# A nanobody against a YCII-related domain

The target is a YCII-related domain-containing protein, of which this sequence may be just one domain.

Target sequence: MEKWVYAMFIEKTKTYNRLTKAEVEKHVAHLRKLDEAGKLDFCGVFKGYPGVAGMLLLKTDSYEEAEELCKQEPLVIGGYAKYKLKALRVADKENNYLFGN

The binder is a 124-residue nanobody, numbered sequentially along its chain rather than by an antibody scheme.

Starting sequence: QVQLVESGGGSVQAGGSLRLSCAASGSTSSIFYMAWFRQAPGKGREGVAVIGFDGEKLDAVKGRFTISQDNAKNTLYLQMNSLKPEDTAMYYCAANTKPWAGLNLDAGRFDYYWGQGTQVTVSS

The target's site includes a partly helical stretch from Tyr16 to Leu31, a loop from Val45 to Val52, and nearby strand residues such as Lys12. All structures and effects on binding here are computational predictions, not measurements.

Each step mutates the parent, the best design so far. Mutated residues always belong to the binder, and the partners they touch belong to the target.

## CDR3, CDR1 and the target's Asn17 and Lys47

Problem 1. Arg109 hydrogen-bonds to the target's Asn17–Leu19 backbone and rests on Arg18. Asn104 grazes Asn17, and Thr97 has no steady partner. Would p.Thr97Tyr, p.Asn104Asp and p.Arg109Gly make a stronger or weaker binder?

Solution. Weaker, the model predicts, with no reliable pose. Glycine cannot supply arginine's side-chain hydrogen bonds, though any of the three mutations could be responsible.

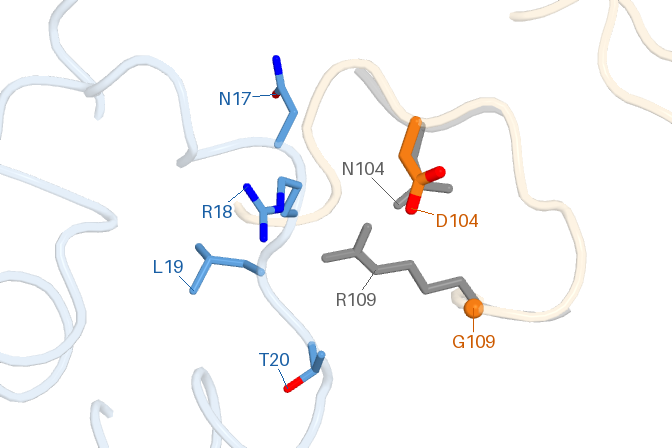
p.Arg109Gly and p.Asn104Asp laid onto the parent's pose near target Asn17–Thr20, with old side chains gray, new ones orange and target residues blue. In every panel, a dashed line is a polar contact in that particular model; the description keeps to bonds found in a majority of the models.

Problem 2. Ser29 bonds through its backbone to target Lys47, Pro99 lies against Val45, and Arg109 holds Asn17–Leu19. Do p.Ser29Ile, p.Pro99Leu and p.Arg109His compromise binding?

Solution. Yes, predicted binding suffers and the pose becomes uncertain. Losing proline may loosen CDR3, but its effect is not isolated.

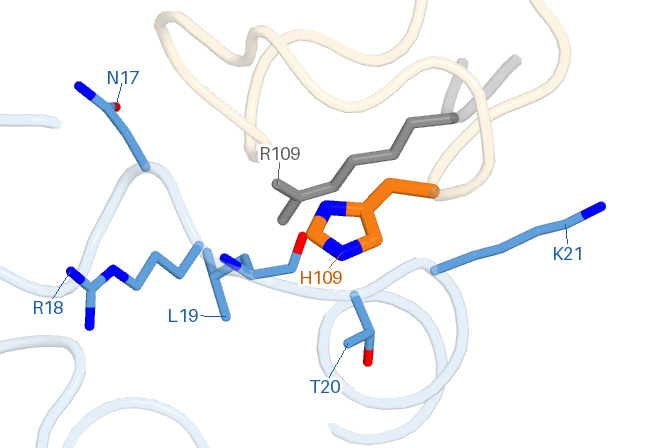
p.Arg109His beside target Asn17–Lys21.

Problem 3. The backbone of Ile31 hydrogen-bonds to target Lys47. How would binding shift with p.Ile31Asp?

Solution. It would likely weaken, and no convincing pose emerges. Aspartate keeps the same backbone atoms, so the contact doesn't explain this; isoleucine may help shape CDR1.

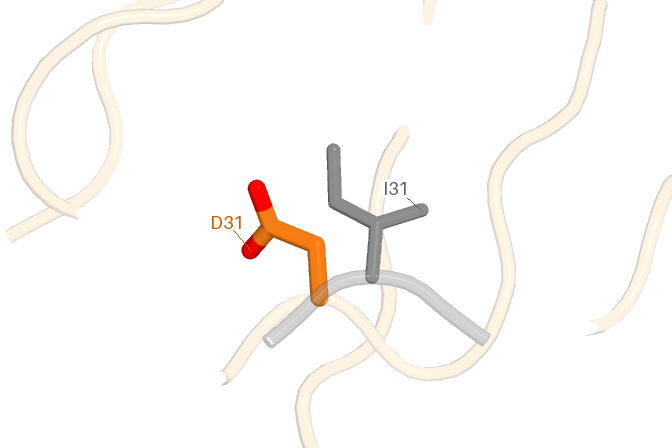
p.Ile31Asp, with no target residue close enough to draw.

Problem 4. Thr28 brushes target Lys47, and Gly102 brushes Asn17. Is the binder stronger or weaker with p.Thr28Asn and p.Gly102Ser?

Solution. Weaker by prediction, with its placement in doubt. Such faint contacts offer little explanation.

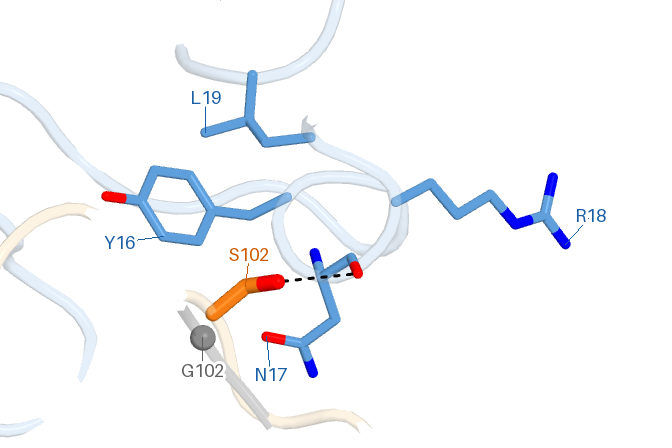
p.Gly102Ser near target Tyr16–Leu19.

Problem 5. Ser29 has a backbone bond to target Lys47, which Ser30 skims. Leu103 leans on Asn17 and bonds to it through its own backbone. Do p.Ser29Pro, p.Ser30Arg and p.Leu103Ile compromise binding?

Solution. Yes, in the model, which cannot settle on a pose. Proline restricts the backbone, arginine adds positive charge near a lysine, and isoleucine branches close to the main chain. Any could interfere.

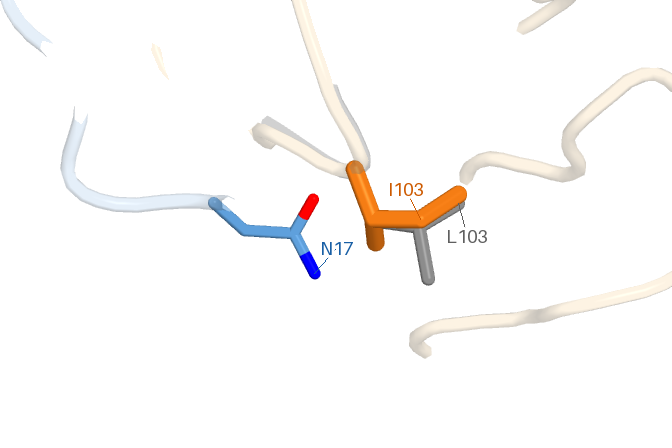
p.Leu103Ile laid onto the parent's pose beside target Asn17.

## CDR2 and its neighbors along the target's loop

Problem 6. Asp54 forms a salt bridge with target Lys12 and sits against Gly48, while Pro99 meets Val45. How would binding shift with p.Asp54Leu and p.Pro99Ile?

Solution. It would probably weaken, with no trustworthy pose. Leucine cannot pair with lysine's charge, a plausible cost, though the proline is lost too.

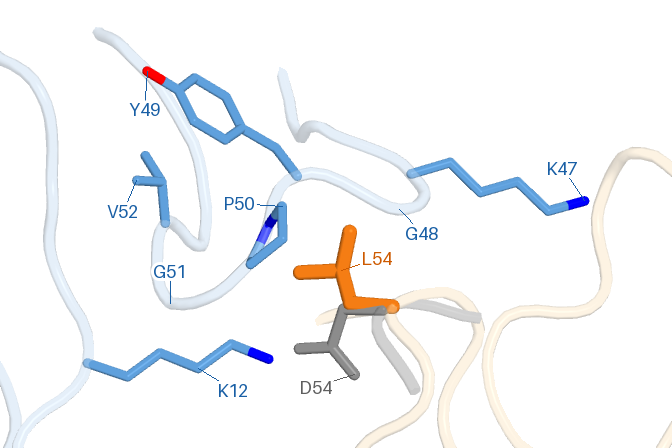
p.Asp54Leu laid onto the parent's pose near target Lys12 and Lys47–Val52.

Problem 7. Phe53 lies against target Lys47. Does p.Phe53Gln give a stronger or weaker binder?

Solution. A weaker one is predicted, without a dependable pose. Flexible, polar glutamine may be a poor substitute for a ring resting along lysine's hydrocarbon stem.

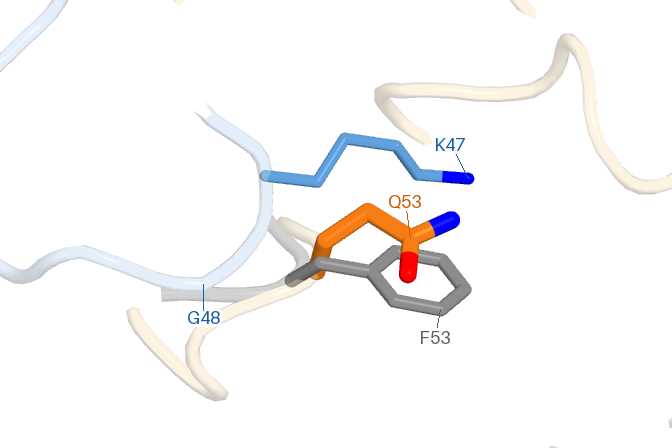
p.Phe53Gln beside target Lys47 and Gly48.

Problem 8. Ile31 bonds by its backbone to target Lys47, Tyr33 grazes Lys12 and Tyr16, and Gly102 grazes Asn17. Do p.Ile31Ala, p.Tyr33Phe and p.Gly102Asp compromise binding?

Solution. Yes, computed binding falls and the pose is unresolved. This second loss involving Ile31 fits a structural role, without proving one.

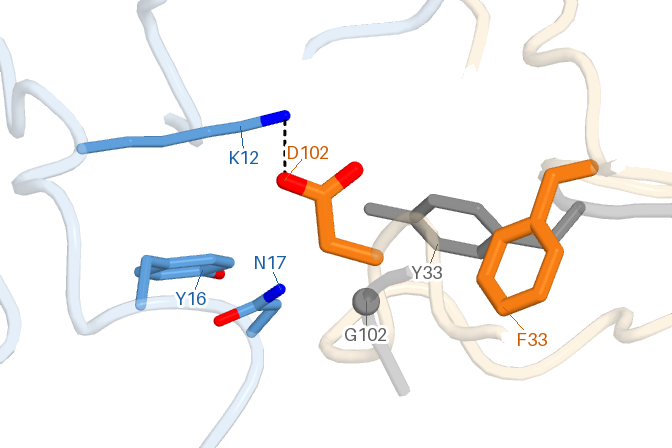
p.Gly102Asp and p.Tyr33Phe near target Lys12, Tyr16 and Asn17.

Problem 9. Phe53 rests on target Lys47, and Leu103 both touches and bonds to Asn17. How would binding shift with p.Phe53Leu and p.Leu103Gln?

Solution. It would likely weaken; the model cannot place this variant reliably. Both side chains change at contact points, so the cause stays open.

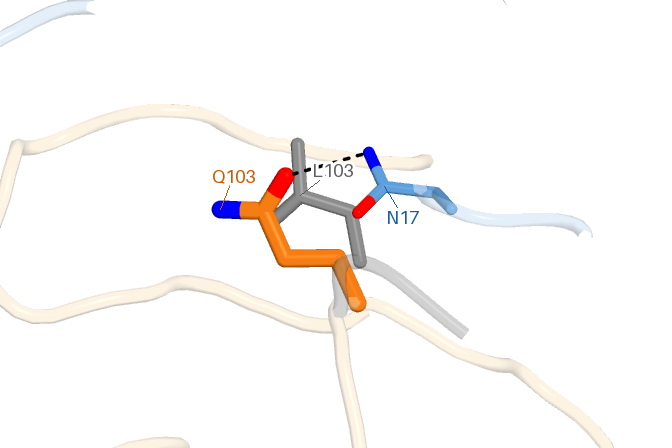
p.Leu103Gln beside target Asn17.

## The edges of the site

Problem 10. Ser29 has its backbone bond to target Lys47, Gly102 skims Asn17, and Arg109 holds Asn17–Leu19. Do p.Ser29Trp, p.Gly102His and p.Arg109Glu make a stronger or weaker binder?

Solution. Neither; the prediction is comparable, and the parent stays. Trp29 keeps the backbone bond, while His102 and Glu109 have no steady partners. Leu103 loses its bond to Asn17, and Phe53 gains contact with Gly48. Arg109 thus appears dispensable in this combination, which cautions against blaming its loss for steps 1 and 2.

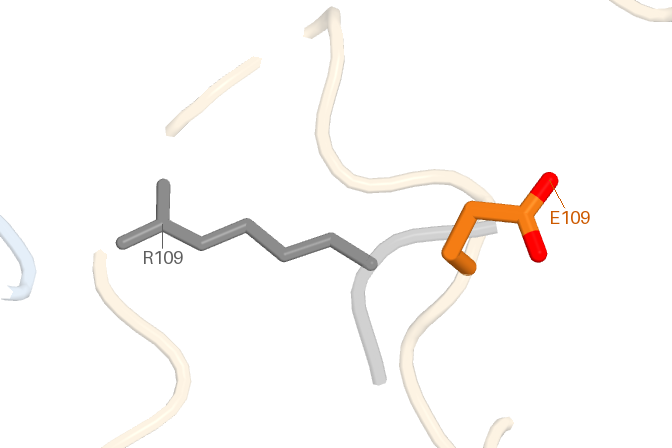
p.Arg109Glu, with the parent laid onto the new pose and no target residue close enough to draw.

Problem 11. Asp54 pairs with target Lys12 and touches Gly48, Leu103 engages Asn17, and Phe110 brushes Leu19. Do p.Asp54Tyr, p.Leu103Asn and p.Phe110Tyr compromise binding?

Solution. Yes, binding is expected to drop, and no firm pose appears. Losing the salt bridge is again a suspect, though not the only one.

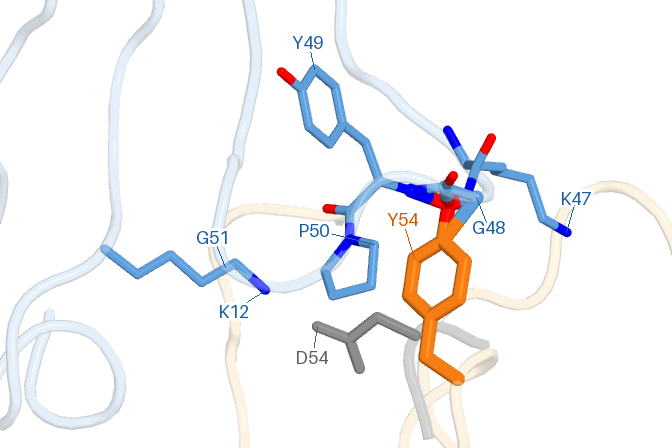
p.Asp54Tyr near target Lys12 and Lys47–Gly51.

Problem 12. Ile31 has a backbone bond to target Lys47, Tyr33 skims Lys12 and Tyr16, and Asn104 skims Asn17. How would binding shift with p.Ile31Leu, p.Tyr33Lys and p.Asn104Leu?

Solution. It would probably weaken, leaving the pose unclear. Lys33 might repel the target's Lys12, or CDR1 may again miss its isoleucine.

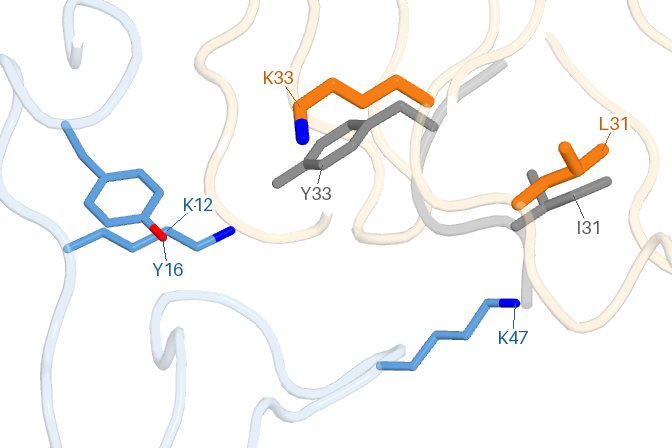
p.Ile31Leu and p.Tyr33Lys near target Lys12, Tyr16 and Lys47.

## Around the target's Val45 to Gly48

Problem 13. Phe53 still rests on target Lys47. Is the binder stronger or weaker with p.Phe53Asp?

Solution. Stronger, by prediction, and this variant becomes the parent. Asp53 keeps the Lys47 contact and adds a hydrogen bond to the backbone of Gly48. Its short reach and negative charge may suit this spot beside a lysine, where longer, neutral glutamine does poorly. A ring is evidently not the only option.

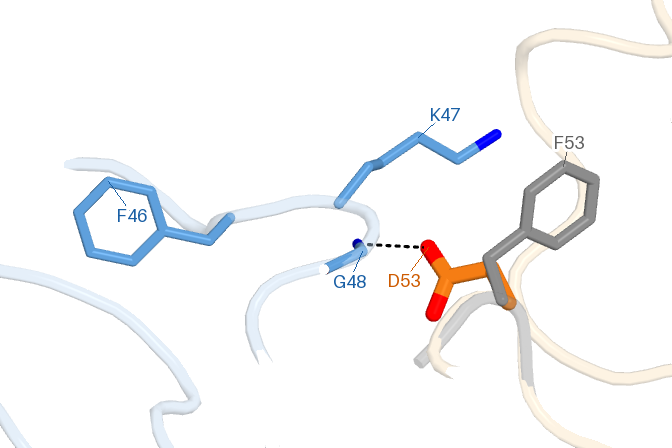
p.Phe53Asp beside target Phe46, Lys47 and Gly48.

Problem 14. Phe32 sits against target Val45 and Lys47, and Gly102 grazes Asn17. Do p.Phe32Tyr and p.Gly102Asp compromise binding?

Solution. Yes, predicted binding falls sharply, with no credible pose. The added hydroxyl may fit badly near Val45, but Asp102 also appears in the loss at step 8.

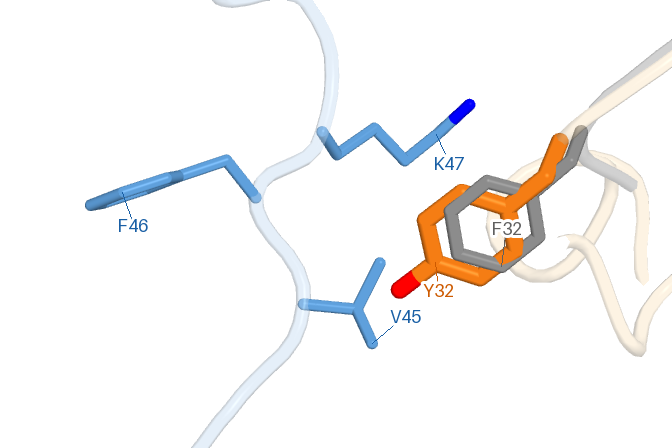
p.Phe32Tyr near target Val45–Lys47.

Problem 15. Asp53 touches target Lys47 and bonds to Gly48's backbone. Asn104 now bonds to Asn17's backbone, and Lys98 has no steady partner. How would binding shift with p.Asp53Phe, p.Lys98Leu and p.Asn104Ser?

Solution. It would probably strengthen, and all three mutations carry forward. The pose shifts: Leu98 settles on target Lys21 and Val24, while Ser104 makes no lasting contact. The restored Phe53 meets Val45 and Lys47 and shares a backbone-to-backbone bond with Gly48.

Elsewhere, the binder's Asp54 gains a backbone-to-backbone bond with Tyr49, Glu56 a salt bridge with Lys12, and Trp100 a backbone bond to Tyr16. Ser29, Ile31 and Phe32 all release Lys47. Leucine plausibly suits the helix's nonpolar surface better than a lysine facing Lys21, but no mutation can take sole credit.

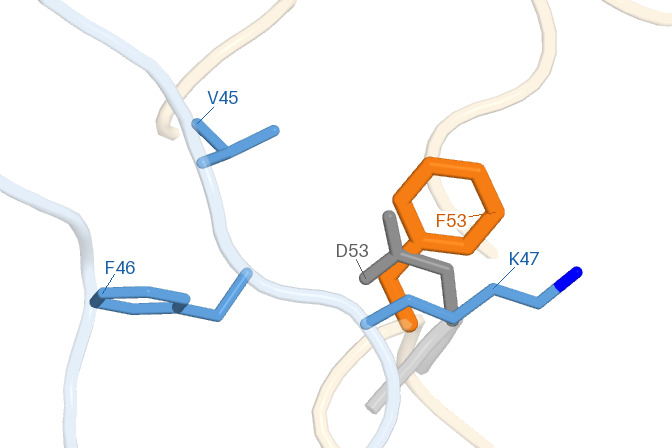
p.Asp53Phe near target Val45–Lys47, with the parent laid onto the new pose.

## In and around CDR2 and CDR3

Problem 16. In this parent, neither Tyr33 nor Lys57 steadily touches the target. Do p.Tyr33Ile and p.Lys57Thr make a stronger or weaker binder?

Solution. Stronger in the model, so this is the new parent. Neither new residue has a steady partner either. Phe32 leaves target Val45, and Phe53 loses its bond to Gly48. The contacts don't explain the gain, which may come indirectly from loop shape or reduced positive charge.

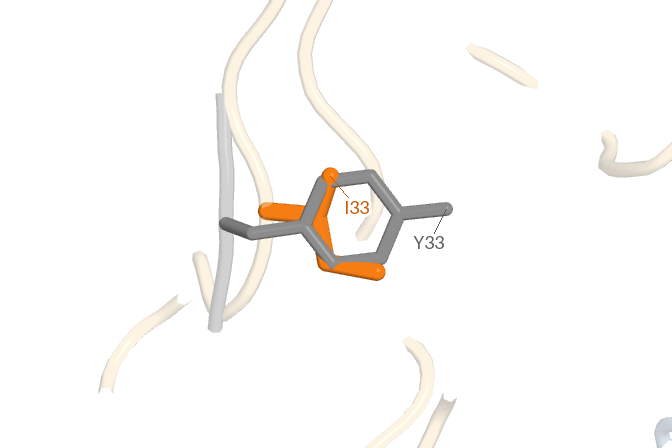
p.Tyr33Ile, with no target residue close enough to draw.

Problem 17. Pro99 grazes target Val24, Gly102 grazes Tyr16 and Asn17, and Leu103 bonds by its backbone to Asn17. Do p.Pro99Leu, p.Gly102Arg and p.Leu103Ala compromise binding?

Solution. Yes, severely, according to the prediction, and no clear pose remains. These residues flank the binder's Trp100, so together the mutations may disturb the loop that presents it.

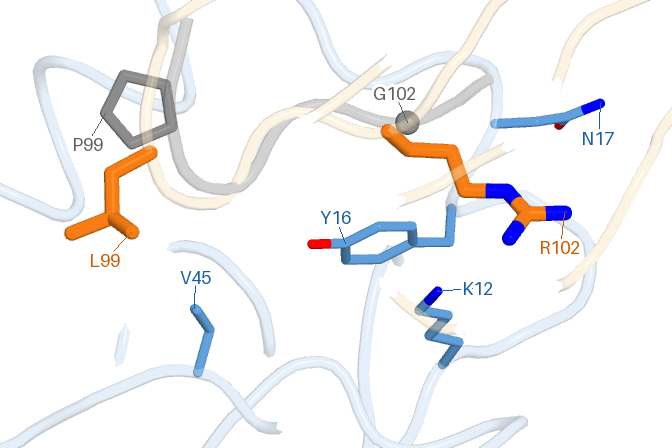
p.Gly102Arg and p.Pro99Leu near target Lys12, Tyr16, Asn17 and Val45.

Problem 18. Phe53 covers target Val45, Phe46 and Lys47, and Leu58 brushes Asn17. Arg109 bonds to the backbone of Asn17 and Leu19 and rests on Arg18. How would binding shift with p.Phe53Met, p.Leu58Arg and p.Arg109Lys?

Solution. It would probably not shift, and the parent is kept. Met53 retains Phe46 and Lys47, gives up Val45 and gains a backbone-to-backbone bond with Gly48. Arg58 only brushes Asn17, while Lys109 bonds to the Asn17–Leu19 backbone. Methionine and lysine seem to do much the same jobs as their predecessors.

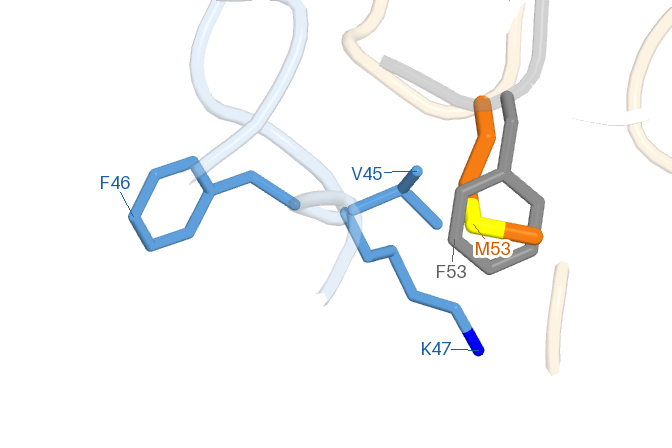
p.Phe53Met beside target Val45–Lys47.

Problem 19. Asp54 pairs with target Lys12, shares backbone-to-backbone bonds with Gly48 and Tyr49, touches Pro50 and bonds to Gly51's backbone. Does p.Asp54Glu give a stronger or weaker binder?

Solution. Much weaker, the model says, with no reliable pose. The charge is unchanged, so geometry is the likely cause: one extra methylene may keep the carboxylate from meeting both Lys12 and the loop.

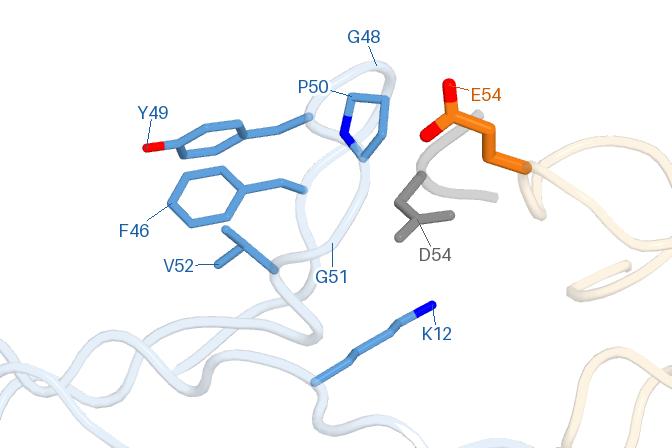
p.Asp54Glu laid onto the parent's pose near target Lys12, Phe46 and Gly48–Val52.

## The whole interface

The best design comes from step 16. It carries p.Tyr33Ile, p.Lys57Thr, p.Lys98Leu and p.Asn104Ser, with position 53 back to phenylalanine. Its interface is confidently modelled, and its predicted binding is far better than the starting design's.

Final sequence: QVQLVESGGGSVQAGGSLRLSCAASGSTSSIFIMAWFRQAPGKGREGVAVIGFDGETLDAVKGRFTISQDNAKNTLYLQMNSLKPEDTAMYYCAANTLPWAGLSLDAGRFDYYWGQGTQVTVSS

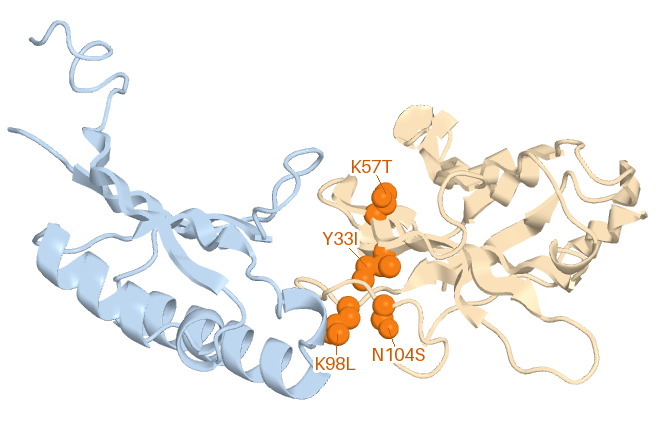
The final complex, with the target pale blue, the binder pale orange and side chains that differ from the start as orange spheres.

The predictions favor acidic CDR2 residues facing the target's Lys12. The binder's Asp54 needs both its charge and its short reach, it seems, and Glu56 adds another salt bridge while touching Pro50. Position 53 lies along target Val45–Lys47, with framework Asn71 also touching Lys47. Phenylalanine serves at 53, methionine is tolerated in combination, and aspartate helps in the earlier pose.

In CDR3, the predictions favor hydrophobic side chains against the target's helix. Leu98 meets target Lys21 and Val24. Trp100, never mutated here, nestles among the target's Val24, His27, Leu31, Val45, Ala53 and Gly54. The backbone of Leu103 bonds to target Asn17, and arginine or lysine at 109 can reach the neighboring backbone, though that contact looks optional.

The clearest things to avoid are glutamate at 54 and, in the starting design, aspartate at 31 or glutamine at 53. Replacing Pro99 or Leu103, or putting aspartate at 102, also accompanies predicted losses every time, although always alongside other mutations.